Scientist: The target is a DUF3343 domain-containing protein from Actinomycetota.

Target sequence: MLFKSGWRNQQTKENLVQDYSVVTFYSTHHALKAEKVLKKEVEILVVPVPRSISANCGIALKFPTSEAKKTEEILARNRVAFEGIFPWPNG

Starting antibody Fv, numbered sequentially along each chain: VH: EVKLQESGGGLVQPGGSMKLSCVASGFTFSSKHMSWVRQSPEKGLEWVAEIKPKSLNYATHYAESVKGKFIISRDDSKSRLYLQMNSLRAEDTGIYYCVLEDIRRLIFDYWGQGTSVTVSS VL: DIQLTQSPAFMAASPGEKVTITCSVSSSDIDYYLHWYQQKSETSPKPWIYGTSNLASGVPVRFSGSGSGTSYSLTISSMEAEDAATYYCQQSDPAPLTFGGGTKLEIK

Here is the predicted structure of the unmutated complex.
Amino acid sequence: MLFKSGWRNQQTKENLVQDYSVVTFYSTHHALKAEKVLKKEVEILVVPVPRSISANCGIALKFPTSEAKKTEEILARNRVAFEGIFPWPNG
Amino acid sequence: EVKLQESGGGLVQPGGSMKLSCVASGFTFSSKHMSWVRQSPEKGLEWVAEIKPKSLNYATHYAESVKGKFIISRDDSKSRLYLQMNSLRAEDTGIYYCVLEDIRRLIFDYWGQGTSVTVSS
Amino acid sequence: DIQLTQSPAFMAASPGEKVTITCSVSSSDIDYYLHWYQQKSETSPKPWIYGTSNLASGVPVRFSGSGSGTSYSLTISSMEAEDAATYYCQQSDPAPLTFGGGTKLEIK
Repeated sequence: MLFKSGWRNQQTKENLVQDYSVVTFYSTHHALKAEKVLKKEVEILVVPVPRSISANCGIALKFPTSEAKKTEEILARNRVAFEGIFPWPNG
Repeated sequence: EVKLQESGGGLVQPGGSMKLSCVASGFTFSSKHMSWVRQSPEKGLEWVAEIKPKSLNYATHYAESVKGKFIISRDDSKSRLYLQMNSLRAEDTGIYYCVLEDIRRLIFDYWGQGTSVTVSS
Repeated sequence: DIQLTQSPAFMAASPGEKVTITCSVSSSDIDYYLHWYQQKSETSPKPWIYGTSNLASGVPVRFSGSGSGTSYSLTISSMEAEDAATYYCQQSDPAPLTFGGGTKLEIK
């Protein structure tokens, strides 16, 4: 089936479509602490860790990639340890 | 390669002042959380002070034992961390380490070799 | 402030012996997030185990960490001469950051 080349050009060239990232944690407790401190400042969603990402805890937090620096700063400010921030897999 | 090198230690009399310096290389200093940790035979390892990067308004925090006496500061343009120590007493004697915190793991990843401070008459 | 009490303060072990050192915490608020450092004579401490059970880079697999609540341990499954050092536990949340008093481990 034909796909929209204009849509694809718009995504790759201008990066106008919202990209998402996911933050992973060492434990469920860290994930829950992170959710508590992030939810009032960042649009987050609790998600299973994608299969492409290795993590010690099976749950992660998904958020807009544009918020990654803010997310990291909030976690550091509140002393919530995390494993890493990764692109959310598309597809 | 991450390197941290402290300087400025030595012998000082009680009530005196001393300023420690730490030069950093091998990483983007301006984005990092930095601390001082000291070590003495009597008290072991003791966290002293932290200073956050510009993105967190250079916020500082101090151990209660040094609050009001010590001032942590940084010069991002020179990649230097400082500790101004005032009203020094014998219990401030020890080796002072410049340390880099890994904010993801909340562990002190890299330590300098330390500079010795002796407060004695 | 969270107080960390290490036990024993001193011990010696023969090559091949299992070694366990403990860190007792005055409050269970630290949530599985306790670190260990190794310090050899005349050197600064090095990260050894972070987040209770994760080995730092380059740490031999004979080391392991465990614990929860108020009791944490570092274990060496088979003592080697190079493992002689002082080991410190550290909690990094809540503030202020505090360290244990150290366990000096010697080879027999």

Colleague: Every structure and binding effect we discuss is computed rather than measured.

Scientist: The first candidate changes the heavy chain: H:glutamate 50 to glutamine, H:lysine 52 to tyrosine and H:arginine 104 to leucine. What happens?

Colleague: It is predicted to bind more weakly, and has no reliable placement. Originally, H:Arg104 rests against target Phe82 and hydrogen-bonds to the backbones of Phe82 and Glu83. H:Glu50 only grazes target Arg79, as H:Lys52 does Ala76 and Arg77. Losing the arginine is a plausible cause, though not isolated here.

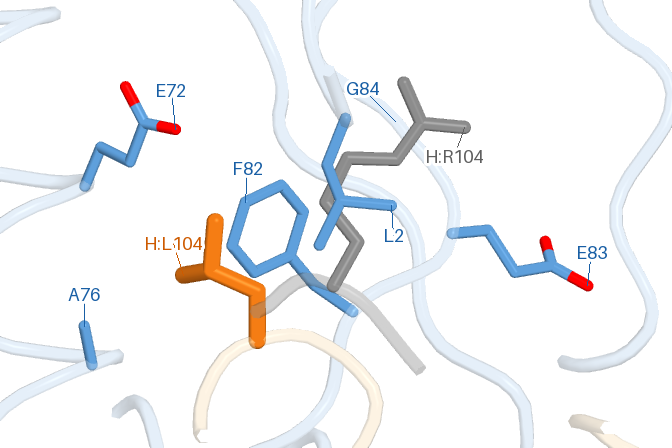
H:arginine 104 to leucine, with the old side chain gray, the new one orange, and target residues including Phe82 and Glu83 blue. These views use one predicted model apiece and draw its polar contacts as dashes; a bond that most other predictions lack is treated as absent in the text.

Scientist: And H:arginine 104 to asparagine alone?

Colleague: That is predicted to be harmful, leaving the docking uncertain. Asparagine retains the backbone groups that pair with target Phe82, so arginine's long, charged side chain probably matters in itself.

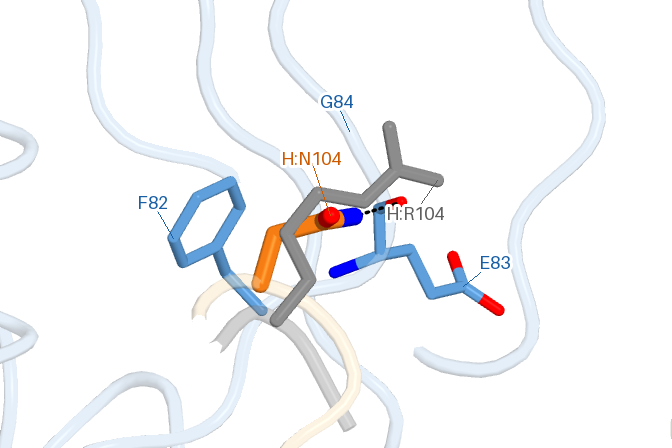
H:arginine 104 to asparagine, beside target Phe82, Glu83 and Gly84.

Scientist: What about H:serine 55 to lysine, H:isoleucine 103 to glycine and H:leucine 106 to threonine?

Colleague: They are predicted to destabilize the complex. In the starting design, H:Ser55 hydrogen-bonds to target Glu73, H:Ile103 lies against Glu72 and Ala76, and H:Leu106 covers Arg79 and Ala81. The new contacts are unclear, but trimming these hydrophobic side chains likely costs packing.

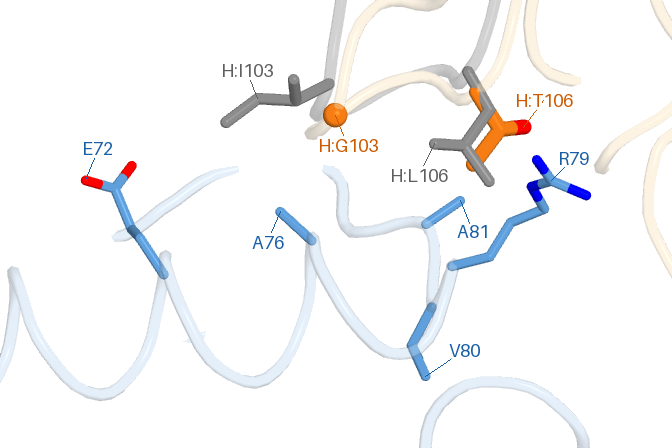
H:leucine 106 to threonine and H:isoleucine 103 to glycine, with target Glu72, Ala76, Arg79 and Ala81.

Scientist: Take H:serine 55 to glycine, H:arginine 105 to serine and H:leucine 106 to alanine.

Colleague: Weaker binding is predicted, without a dependable structure. H:Arg105 only brushes target Tyr26 and Phe82, so the lost serine hydroxyl and shortened leucine are likelier suspects.

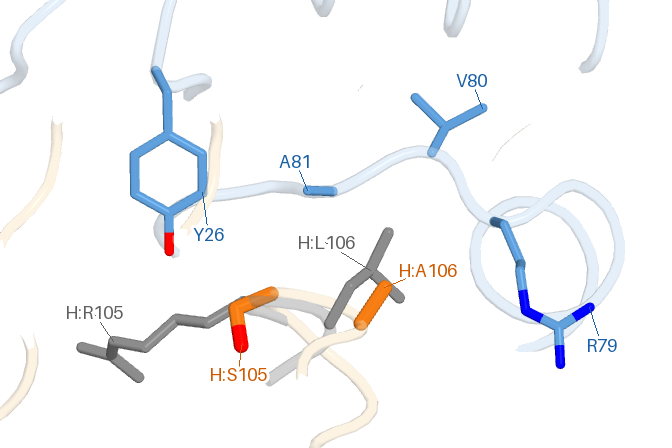
H:leucine 106 to alanine and H:arginine 105 to serine, with target Tyr26, Arg79 and Ala81.

Scientist: In the light chain, what does L:tyrosine 33 to threonine do?

Colleague: It is predicted to be harmless but no gain, so the start remains the running best. The tyrosine contacts target Tyr26, His30 and Ala81; threonine keeps Ala81 and hydrogen-bonds to His30. L:Ile30 gains contact with target His29 while L:Tyr50 loses Tyr26, and these exchanges seem to balance.

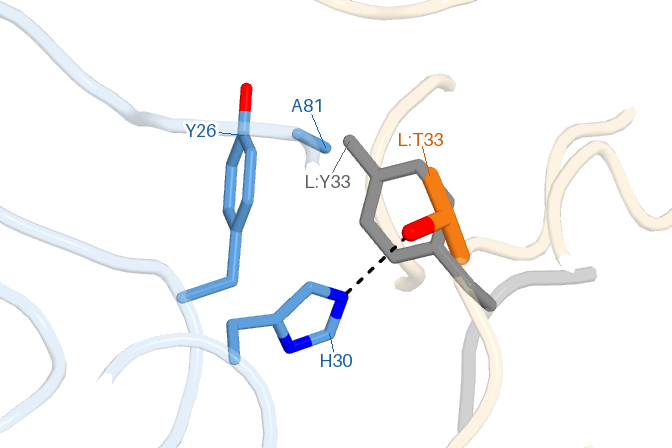
L:tyrosine 33 to threonine, near target Tyr26, His30 and Ala81.

Scientist: And L:aspartate 93 to glutamine?

Colleague: This is predicted to stabilize the complex and becomes the running best. A salt bridge to target Lys33 gives way to a hydrogen bond with the Arg79 backbone. The longer polar side chain may fit better, even though L:Asp31 loses its packing against target His29, and L:Tyr33 against Tyr26.

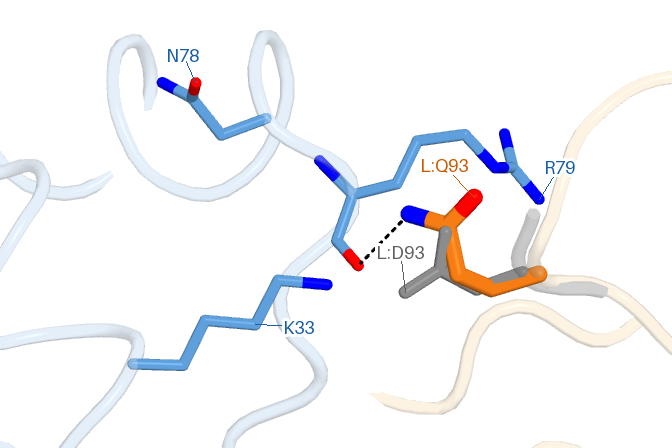
L:aspartate 93 to glutamine, with target Lys33, Asn78 and Arg79.

Scientist: On that background, how about H:serine 55 to glycine, H:leucine 56 to glutamate and L:tyrosine 33 to lysine?

Colleague: The candidate is predicted to bind far more weakly, with no trustworthy arrangement. It removes the hydroxyl bonded to target Glu73, the leucine against Arg77, and the tyrosine meeting His30 and the Arg79 backbone. Charges may be costly in these packed positions.

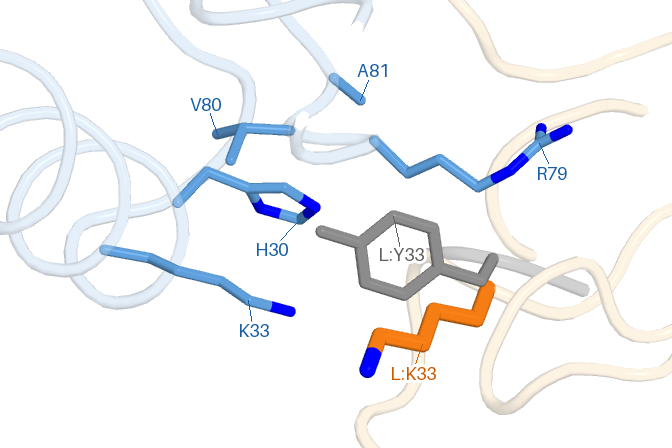
L:tyrosine 33 to lysine, near target His30, Lys33 and Arg79.

Scientist: What of H:serine 31 to glutamate, H:lysine 52 to methionine and L:tyrosine 33 to phenylalanine?

Colleague: Together they are predicted to be helpful, and all carry forward. Neither new heavy-chain residue touches the target steadily. L:Phe33 gives up tyrosine's hydrogen bond but nestles against target Tyr26 and Ala81 as well as His30. L:Asp31 regains its packing against target His29, while L:Gln93 loses its backbone bond. The ring may explain the gain, but this candidate cannot establish that.

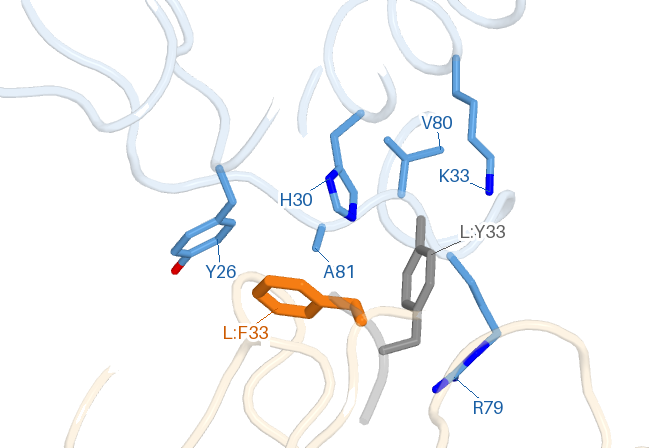
L:tyrosine 33 to phenylalanine, with target Tyr26, His30 and Ala81.

Scientist: Then what about L:phenylalanine 33 to tyrosine by itself?

Colleague: The reversal is predicted to be harmful, which isolates an advantage for phenylalanine. Tyrosine keeps target His30 and Ala81 but loses Tyr26, although L:Gln93 recovers its bond to Arg79. The hydroxyl perhaps changes how the ring sits.

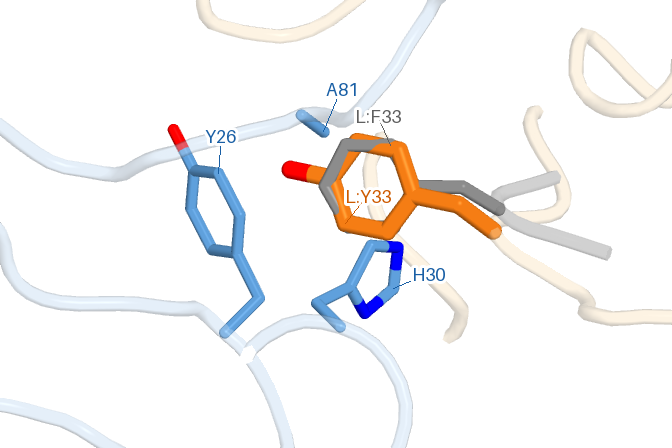
L:phenylalanine 33 to tyrosine, beside target Tyr26, His30 and Ala81.

Scientist: How does L:glutamine 93 to glutamate fare?

Colleague: It is predicted to be neutral, so glutamine stays. Glancing contacts with target Lys33, Asn78 and Arg79 give way to a salt bridge with Lys33. The cost of stripping water from the charges may cancel their attraction.

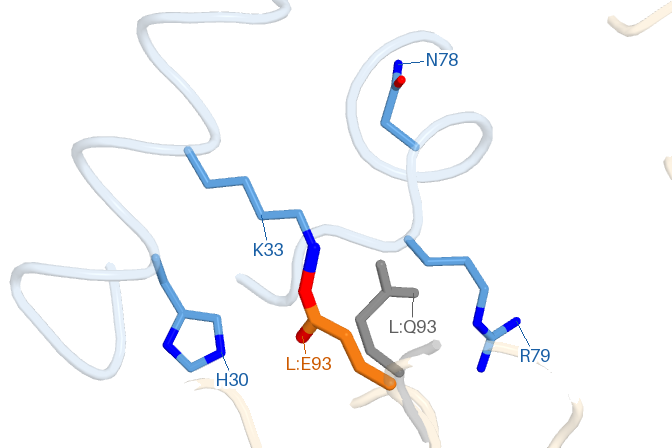
L:glutamine 93 to glutamate, with target His30, Lys33, Asn78 and Arg79.

Scientist: Consider H:isoleucine 103 to leucine, H:leucine 106 to glycine and L:phenylalanine 33 to tyrosine.

Colleague: They are predicted to destabilize the complex greatly. H:Leu103 still meets target Ala76 and L:Tyr33 keeps the ring contacts, but H:Gly106 loses Arg79 and Ala81. L:Tyr50 also leaves target Tyr26 and L:Ser92 loses its hydrogen bond to Arg79, though H:Met52 gains Arg77. The missing leucine probably adds to tyrosine's penalty.

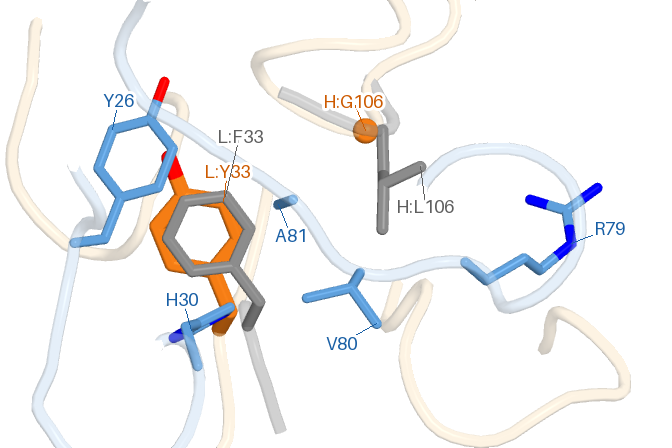
L:phenylalanine 33 to tyrosine and H:leucine 106 to glycine, with target Tyr26, His30, Arg79 and Ala81.

Scientist: And H:arginine 105 to tyrosine, L:phenylalanine 33 to alanine and L:tyrosine 50 to leucine?

Colleague: Much weaker binding is predicted, and the geometry is unresolved. L:Phe33 and the framework residue L:Tyr50 both lean on target Tyr26, which H:Arg105 merely skims. Removing those rings together may leave that patch poorly covered.

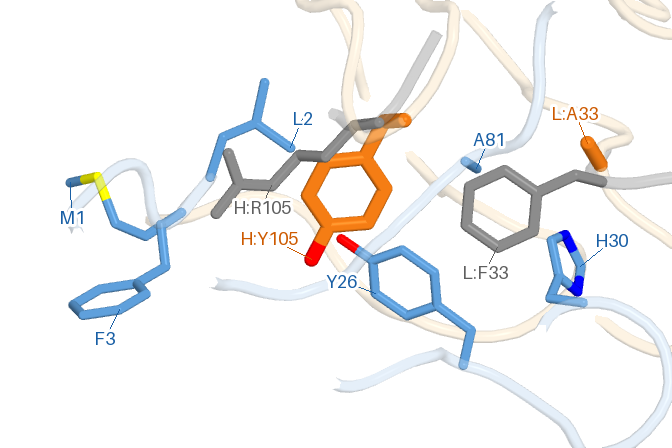
L:phenylalanine 33 to alanine and H:arginine 105 to tyrosine, with target Tyr26, His30 and Ala81.

Scientist: What comes of L:aspartate 31 to alanine, L:tyrosine 50 to arginine and L:leucine 97 to glutamate?

Colleague: These are predicted to be very harmful, and the antibody cannot be placed reliably. The original residues sit against target His29, Tyr26 and Arg79, respectively. Glutamate could in principle pair with that arginine, but may be a poor substitute for leucine's nonpolar surface.

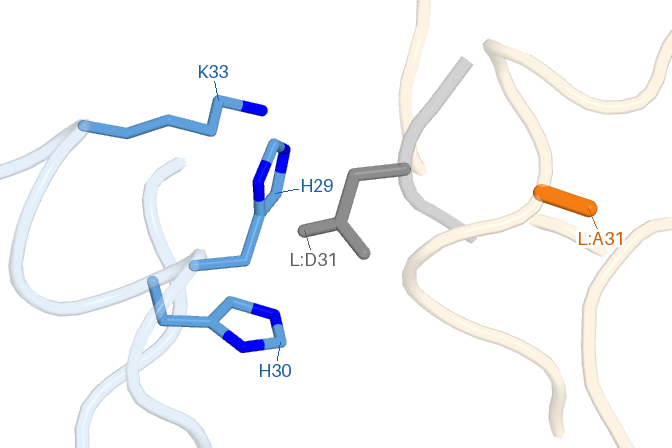
L:aspartate 31 to alanine, overlaid on the earlier design's pose, with target His29, His30 and Lys33.

Scientist: What does H:glutamate 50 to leucine do?

Colleague: This candidate is predicted to bind more tightly and becomes the running best. H:Glu50 by now forms a salt bridge with target Arg79, which leucine hardly reaches, so the contacts do not explain the gain. Possibly burying that glutamate costs more than its bridge returns.

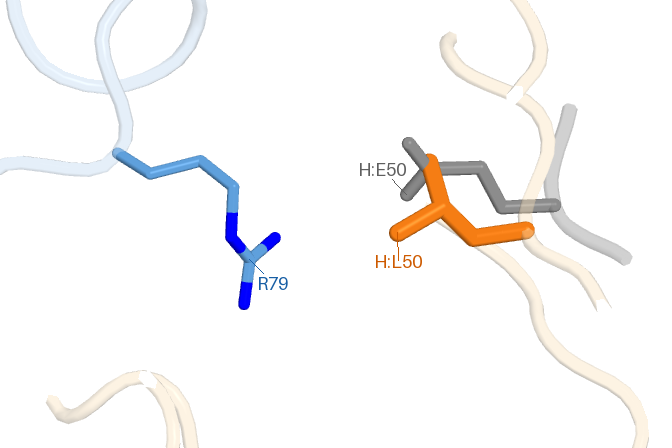
H:glutamate 50 to leucine, beside target Arg79.

Scientist: And L:glutamine 93 to leucine?

Colleague: It is predicted to destabilize the complex severely. Glutamine lightly touches target Lys33 and Arg79, and leucine His30 and Arg79, which reveals little. Since aspartate, glutamine and glutamate are all tolerated, I infer that this spot favors polarity.

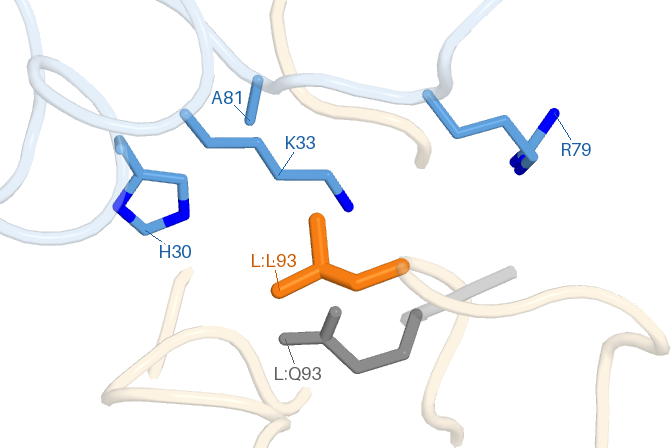
L:glutamine 93 to leucine, near target His30, Lys33 and Arg79.

Scientist: How about H:leucine 106 to phenylalanine, L:glutamine 93 to serine and L:proline 94 to isoleucine?

Colleague: The combination is predicted to bind far more weakly. H:Phe106 only grazes target Arg79 and loses Ala81, L:Ser93 skims Lys33, and L:Ile94, like the proline, makes no lasting contact. The antibody shifts: H:Met52 gains target Ala76, but H:Leu56 leaves Arg77 and H:Ile103 leaves Glu72 and Ala76. The ring may be too bulky for leucine's place.

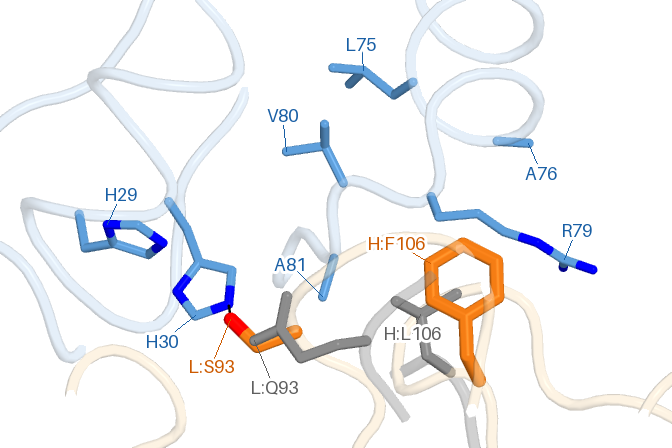
H:leucine 106 to phenylalanine and L:glutamine 93 to serine, with target His30, Ala76, Arg79 and Ala81.

Scientist: Take L:tyrosine 50 to phenylalanine, L:glutamine 93 to glutamate and L:alanine 95 to valine.

Colleague: They are predicted to stabilize the complex, giving a new running best. L:Phe50 keeps target Tyr26, L:Glu93 now hydrogen-bonds to His30, and L:Val95 just reaches Arg79. Packing also appears between H:Met52 and target Arg77, H:Leu56 and Glu73, and L:Ile30 and His29. Glutamate alone is neutral in an earlier background, and no single mutation can take the credit.

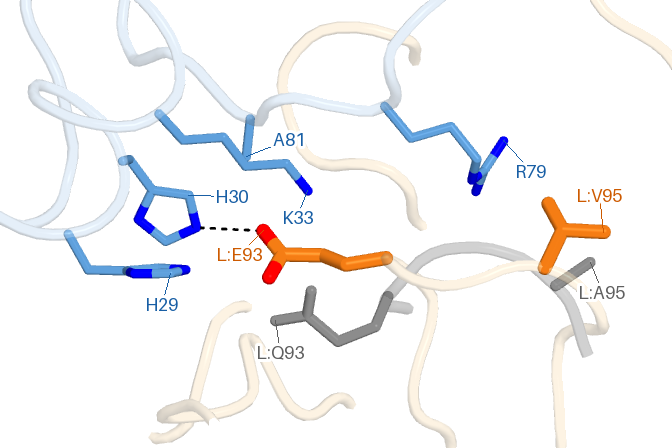
L:glutamine 93 to glutamate and L:alanine 95 to valine, with target His30, Lys33 and Arg79.

Scientist: And H:glutamate 101 to glutamine, H:arginine 105 to tyrosine and H:leucine 106 to isoleucine?

Colleague: That set is predicted to be very harmful, with no credible docking. Glutamine cannot keep the salt bridge from H:Glu101 to target Arg79, and isoleucine branches differently where leucine meets Arg79 and Ala81. Either could matter more than replacing H:Arg105, which scarcely reaches target Tyr26.

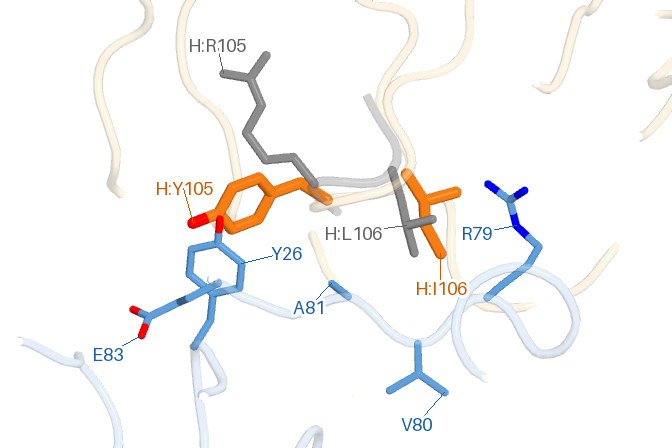
H:leucine 106 to isoleucine and H:arginine 105 to tyrosine, overlaid on the earlier design's pose, with target Tyr26, Arg79 and Ala81.

Scientist: Which design is best overall?

Colleague: The one carrying H:Glu31, H:Leu50, H:Met52, L:Phe33, L:Phe50, L:Glu93 and L:Val95. It is predicted to bind far more tightly than the start, with a confidently modelled interface.

Its sequence: VH: EVKLQESGGGLVQPGGSMKLSCVASGFTFSEKHMSWVRQSPEKGLEWVALIMPKSLNYATHYAESVKGKFIISRDDSKSRLYLQMNSLRAEDTGIYYCVLEDIRRLIFDYWGQGTSVTVSS VL: DIQLTQSPAFMAASPGEKVTITCSVSSSDIDYFLHWYQQKSETSPKPWIFGTSNLASGVPVRFSGSGSGTSYSLTISSMEAEDAATYYCQQSEPVPLTFGGGTKLEIK

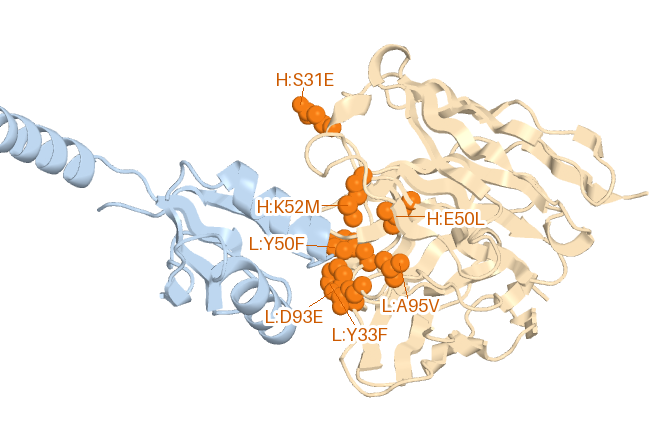
The whole final complex, with the target pale blue, the binder pale orange and side chains that differ from the start as orange spheres.

Scientist: So what does this target want from a binder?

Colleague: The predictions favor surrounding target Arg79 with an acid at H:Glu101, a backbone hydrogen bond from L:Ser92, and nonpolar packing from H:Leu106 and L:Leu97. They favor keeping H:Arg104 against target Phe82. Along the target helix from Glu72 to Arg77, H:His33, H:Met52, H:Leu56 and H:Ile103 supply packing, and H:Ser55 a hydrogen bond. Around target Tyr26, His29 and His30, the favored design uses L:Ile30, L:Phe33 and L:Phe50, with a long polar side chain, glutamine or glutamate, at L:93.

Single mutations argue against asparagine at H:104 and leucine at L:93, and favor phenylalanine over tyrosine at L:33 and leucine over glutamate at H:50, so a salt bridge is no guarantee of predicted gain. Combined mutations suggest, less directly, avoiding any replacement of H:Leu106 or new charges where hydrophobic side chains meet the target.